Designing a nanobody against a death-on-curing family toxin

The starting design is a nanobody (VHH) that meets its target, a type II toxin-antitoxin system death-on-curing family toxin from Sphingosinicellaceae, with all three CDR loops and part of its framework. Every structure and outcome here is a computed prediction, not an experimental measurement.

Target: MAEAIALPPLQAILDLHRQSIERFGGSHGLRDSGAVEAALARAEQLLAYGGPDVGIHAVAAAVGYSLAKIRHPFVDGNNRVAWFTMFVILRLNGFYLDAREVDATAVVLGVADGSVDEISLVTFLQANSWRVRA

Starting nanobody: QVQLQESGGGLVQAGGSLRLSCAASGSSIDEPPLTWYRQAPGKQREWVATMNYRDIKTYASSVEGRFTLSRDNAKNTVYLQMNSLKPEDTAVYYCNLFRGAKHYWGQGTQVTVSS

Modelled complex:
């Protein structure tokens, strides 16, 4: 039985970036909208072709991994946007992502520098999220 | 350096119970999340249950209502009480934590549920 998994639209990710820069600093700017579109397309492809066991943590990790590993879709704040986008994907689908700030920073920096692979990011999201009541 | 040691596995008949332990050294179990996974031969590793740093306990739908997490901070140990065991629960069970951009895994403990 398949349940619909909700994904944020491209504009929502761009808005997350803008809000992140306004709240936490850095320079505005989008270098490569195609990189953001590719991240969402990867998630859609996983849902379409990944089989019946595709879970929301894998979908969120696919997008977050693409954003953090794809250098510089934005001028600044790529790691923060990757984190917030994973948070939003999980939240839209009934999961609350919460980790100590040091662990959240470490995992996203690890994705960006290649020390944390996508499977390890899925493991992290599973360990640091839980289902919330509707 | 962080080390995890699982114990408590064994052979049990369907409907039976086991309690697994994950003892940690080099890290406190009440700061990083401690997570149980399982892996049956030829299958992908499957998430089972997590106790996070806020003491929130979450379970995979396949085990919810049957498995219960608890901990003993004095022994730096997390327990997985497994009740109403089914043959589908047969796997090697691992505990895991993530810290400093690294996952730490125990060696695993075998659980075998016969029908």
């Amino acid at each position: 039985m398949a349940e619909a998994i909700a994904l944020p639209p491209l504009q929502a990710i761009l808005d997350l970036h803008r809000q992140s820069i306004e709240r936490f600093g850095g320079s505005h700017g989008l270098r490569d909208s195609g990189a953001v579109e590719a991240a969402l397309a990867r998630a859609e492809q996983l849902l379409a072709y990944g089989g019946p066991d595709v879970g929301i943590h894998a979908v969120a990790a696919a997008v977050g991994y693409s954003l953090a590993k794809i250098r510089h879709p934005f001028v600044d704040g790529n790691n923060r946007v990757a984190w917030f986008t994973m948070f939003v994907i999980l939240r839209l689908n009934g999961f609350y992502l919460d980790a100590r700030e040091v662990d959240a920073t470490a995992v996203v920096l690890g994705v960006a520098d290649g020390s944390v692979d996508e499977i390890s990011l899925v493991t992290f999201l599973q360990a640091n999220s839980w289902r919330v009541r509707a | 350096q962080v080390q995890l040691q699982e114990s408590g596995g064994g052979l049990v008949q369907a409907g039976g119970s086991l309690r697994l332990s994950c003892a940690a050294s080099g890290s406190s179990i009440d700061e990083p999340p401690l997570t149980w996974y399982r892996q049956a031969p030829g299958k992908q590793r499957e998430w089972v249950a997590t106790m996070n740093y806020r003491d929130i306990k979450t379970y995979a739908s396949s085990v919810e209502g049957r498995f219960t997490l608890s901990r003993d901070n004095a022994k730096n140990t997390v327990y997985l009480q497994m009740n109403s065991l089914k043959p589908e629960d047969t796997a090697v069970y691992y505990c895991n934590l993530f810290r400093g951009a690294k996952h730490y895994w125990g060696q695993g403990t075998q659980v075998t549920v016969s029908s």

Residues are numbered sequentially along each chain, not by an antibody scheme. The binder's CDR1 and CDR2 meet the target's D98–R100 loop, and CDR2 also rests on target A127 and the strand residue W130. CDR3 and the framework lie against the helix carrying target T123, F124 and Q126. Each trial makes replacements in the binder and is compared with the current lead, initially this design.

Trial 1. Binder T58, in CDR2, packs against target W130. What does T58S do?

Prediction: Binding is unchanged, and the current lead stays. Serine still touches W130, suggesting that threonine's methyl group adds little.

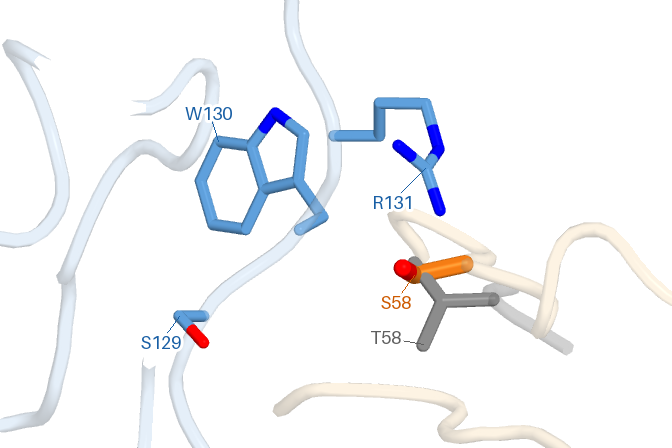
T58S beside target S129, W130 and R131, with the old side chain gray, the new one orange and target residues blue. Here and below, any dashes link polar atoms that lie close in one sampled model; some don't hold up in repeat predictions, and the text doesn't count them.

Trial 2. In CDR2, Y53 hydrogen-bonds to target D98 and packs along D98, A99 and R100, while I56 touches target W130. How do Y53R and I56F fare together?

Prediction: The pair is expected to be very damaging and is dropped. No reliable bound structure emerges. Losing the tyrosine ring or crowding W130 could be responsible.

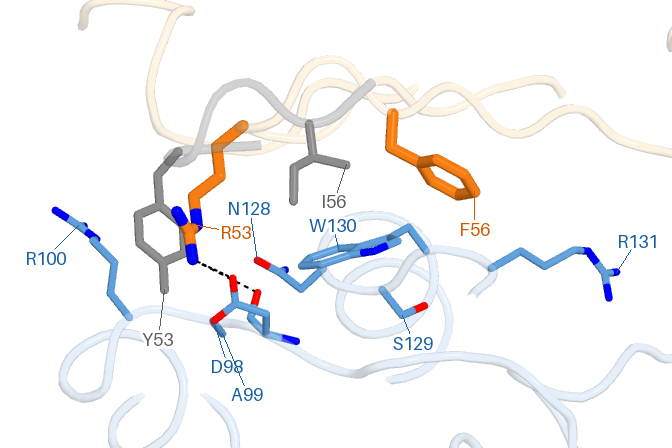
Y53R and I56F with target D98–R100 and W130.

Trial 3. What happens when I56V shortens that CDR2 side chain against target W130?

Prediction: The replacement is predicted to be tolerated but is not kept. Valine preserves the contact, so a smaller branched hydrophobe appears sufficient.

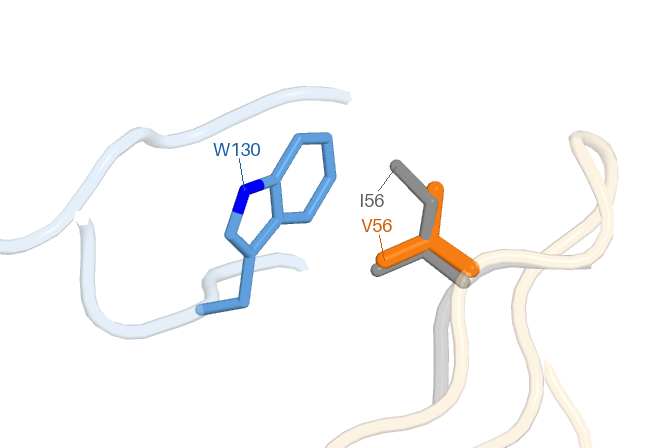
I56V beside target W130.

Trial 4. Binder T58 rests on target W130, and A101, in CDR3, only grazes target A106, S115 and V116. What follows from T58H with A101I?

Prediction: Predicted binding is reduced, and neither is kept. The model cannot place this variant with confidence. Both side chains grow, so either might fit poorly.

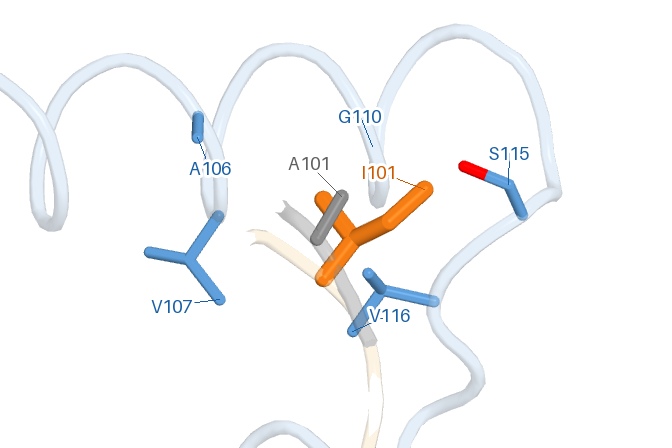
A101I among target A106, V107, S115 and V116.

Trial 5. In CDR1, E31 packs on target R100 and forms a salt bridge with it. In CDR3, F98 packs on target V107, V116 and F124. What do E31D and F98M do?

Prediction: Predicted binding is improved, making this the current lead. D31 has a backbone hydrogen bond to target R100, and M98 packs on F124 alone. Binder Y37 loses its hydrogen bond to the target T123 backbone but gains packing on Q126. Binder W47 reaches target H57, and T50 hydrogen-bonds to the Q126 backbone. Flexible methionine may let the nanobody settle differently, although neither replacement is tested alone.

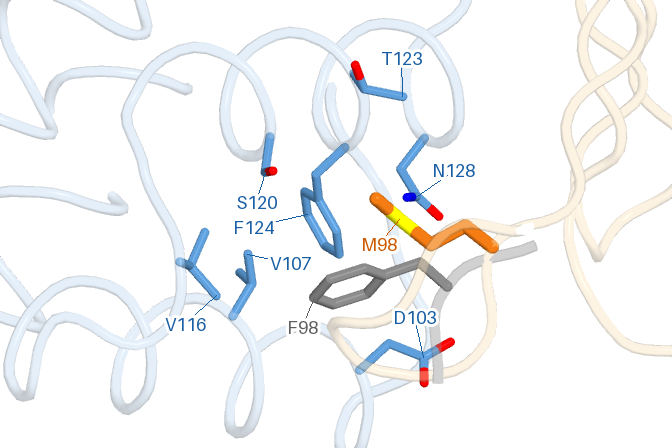
F98M with target V107, V116 and F124.

Trial 6. Binder P32, in CDR1, brushes target R100. What is the effect of P32Y?

Prediction: Computed binding is unchanged, so proline stays. Tyrosine finds no lasting target contact, which probably explains why its large ring adds nothing.

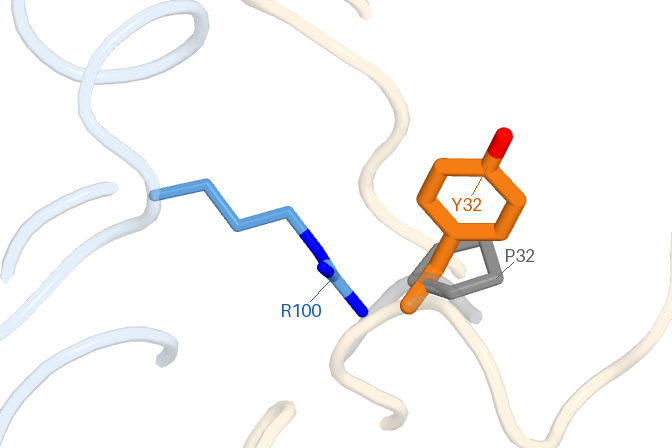
P32Y near target R100.

Trial 7. Binder G100, in CDR3, makes only glancing contact with target D103. How does G100V fare?

Prediction: It is predicted to be advantageous and joins the current lead. V100 makes a backbone hydrogen bond to target D103. Valine allows fewer backbone conformations than glycine and may steady the loop.

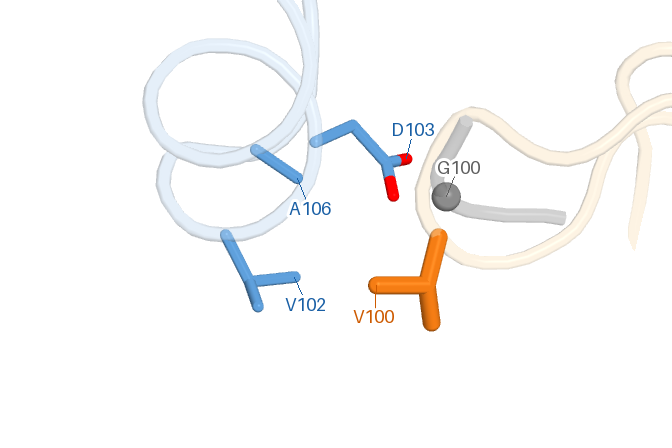
G100V beside target V102, D103 and A106.

Trial 8. Binder T58 now both packs on target W130 and hydrogen-bonds to the R131 backbone. Binder R99, in CDR3, skims target D103. What do T58L and R99E do?

Prediction: Predicted binding is sharply reduced, and both are discarded. No dependable placement is found. Leucine has no hydroxyl to offer the strand, and glutamate brings negative charge near target D103. Either could matter.

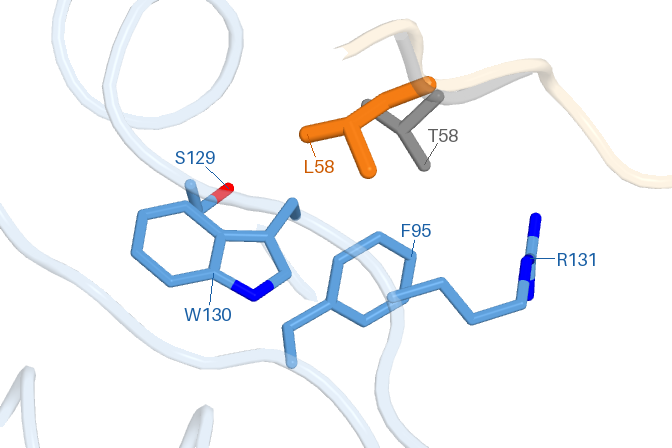
T58L, laid onto the earlier design's pose, with target F95, W130 and R131.

Trial 9. Binder N52, in CDR2, packs against target W130. What comes of N52T?

Prediction: Modelled binding is improved, and T52 is carried forward. It touches the same tryptophan, so the contacts do not explain the gain. Its methyl group may suit the aromatic surface better than an amide does.

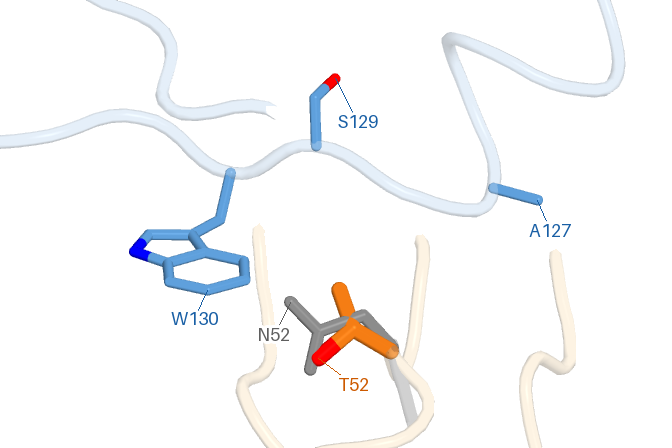
N52T with target A127, S129 and W130.

Trial 10. Binder A101 now packs on target A106, V107 and F124. What does A101I do alone?

Prediction: Predicted binding is unchanged, and alanine remains. Isoleucine touches the same hydrophobic residues, but binder M98 and V100 lose their contacts with target D103, perhaps offsetting any better packing. This casts suspicion on T58H in trial 4, though the current lead has since changed.

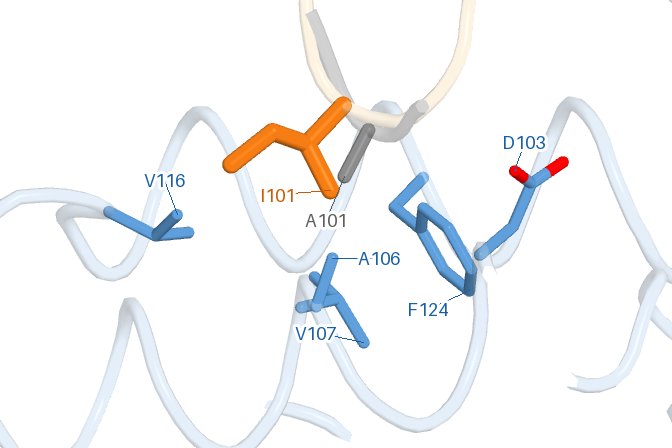
A101I with target D103, A106, V107 and F124.

Trial 11. Binder Y53 still hydrogen-bonds to target D98 and packs along the D98–R100 loop. How does Y53R fare alone?

Prediction: It is predicted to be damaging, so tyrosine stays. Arginine forms a salt bridge with target D98 and packs on A99 and R100. However, binder P32 loses a backbone hydrogen bond to target R100, and W47 loses contact with target F95. The flat ring apparently supports the fit better than an added charge pair.

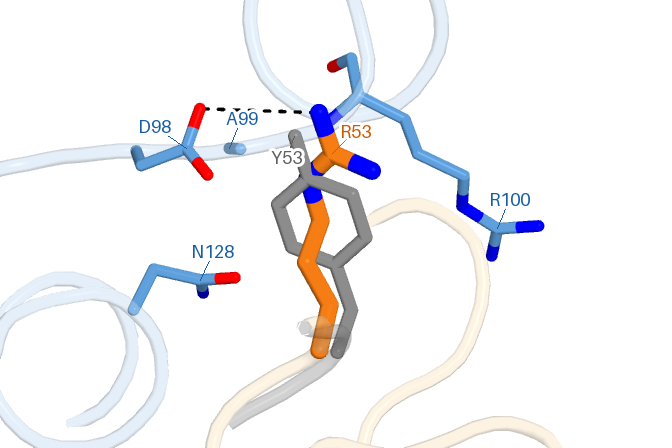
Y53R against target D98, A99 and R100.

Trial 12. Binder P32 has a backbone hydrogen bond to target R100. In CDR2, T50 bonds to the target Q126 backbone and packs on A127, while Y53 lies along the target's D98–R100 loop. What do P32A, T50I and Y53T do together?

Prediction: Computed binding is greatly reduced, and all three are dropped. The bound arrangement is uncertain. A rigid proline, a hydroxyl and an aromatic ring disappear at once, so no single loss can be blamed.

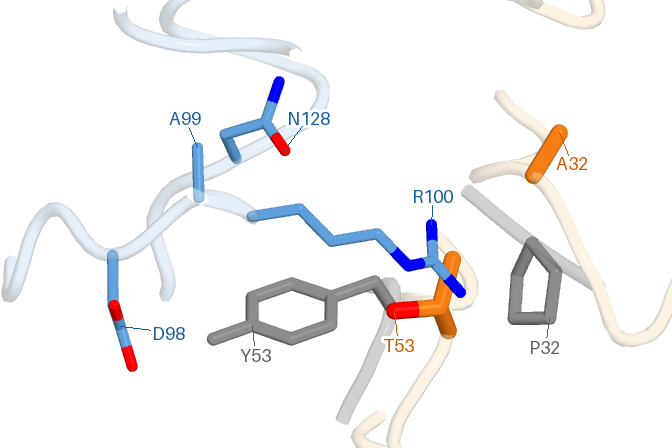
Y53T and P32A, laid onto the earlier design's pose, with target D98, A99 and R100.

Trial 13. Binder Y53 contacts target D98–R100, and V100 has its backbone hydrogen bond to target D103. What follows from Y53N with V100M?

Prediction: The pair is predicted to be severely damaging and is set aside. No convincing complex is modelled. Asparagine is probably too short to cover the loop as tyrosine does, but methionine may also contribute.

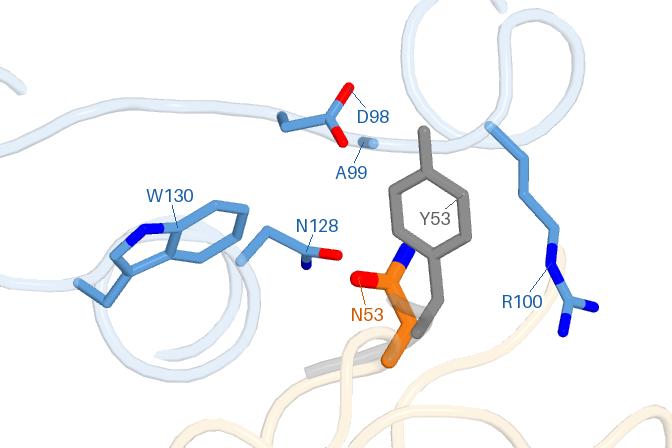
Y53N near target D98, A99 and R100.

Trial 14. With binder T58 packing on target W130 and bonding to the R131 backbone, what does T58S do now?

Prediction: It is again predicted to be tolerated, and the current lead stands. Serine retains both contacts, consistent with a small hydroxyl side chain being enough.

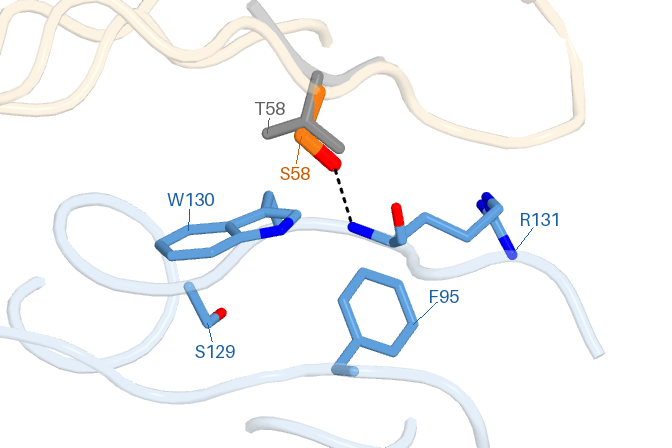
T58S beside target F95, W130 and R131.

Trial 15. Binder K57, in CDR2, has no stable target contact. T58 meets target W130 and R131, and A101 meets target A106, V107 and F124. How do K57L, T58S and A101I fare together?

Prediction: Predicted binding is improved, and all three are kept. L57 lightly touches target W130, S58 and I101 retain their predecessors' contacts, and binder M98 and V100 lose theirs with target D103. T58S and A101I were each neutral alone, which points to K57L or to the combination. Leucine's faint contact does little to explain the gain.

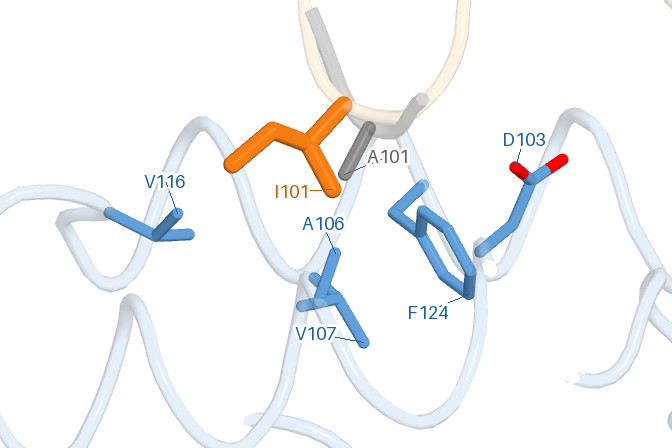
A101I among target A106, V107, V116 and F124.

This design is the best overall, with predicted binding greatly improved over the start and a confidently modelled interface. It carries E31D, N52T, K57L, T58S, F98M, G100V and A101I.

Final nanobody: QVQLQESGGGLVQAGGSLRLSCAASGSSIDDPPLTWYRQAPGKQREWVATMTYRDILSYASSVEGRFTLSRDNAKNTVYLQMNSLKPEDTAVYYCNLMRVIKHYWGQGTQVTVSS

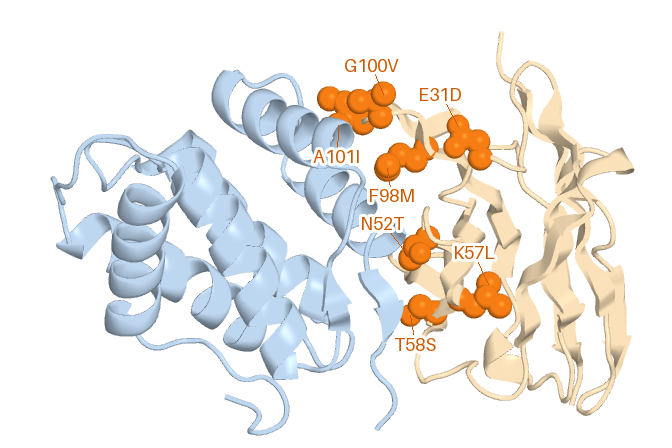
The whole final complex, with the target pale blue, the binder pale orange and side chains that differ from the start as orange spheres.

At the target's D98–R100 loop, the predictions favor tyrosine at binder 53, flanked by salt bridges from binder D31 to target R100 and from binder R54 to target D98. Around target W130, they favor compact side chains: threonine at binder 52, isoleucine or valine at 56, and serine or threonine at 58, whose hydroxyl can reach the target R131 backbone.

On the target's helices, the favored design uses hydrophobic CDR3 residues, with M98 and I101 against target F124 and V100 in place of glycine. Binder Y37, W47 and T50 hold target Q126, while H103 and W105 cover target T123.

The predictions argue most clearly against replacing binder Y53, since every variant lacking it does worse. Larger residues at binder 58, phenylalanine at 56 and glutamate at 99 also deserve caution, though each appears only alongside another replacement.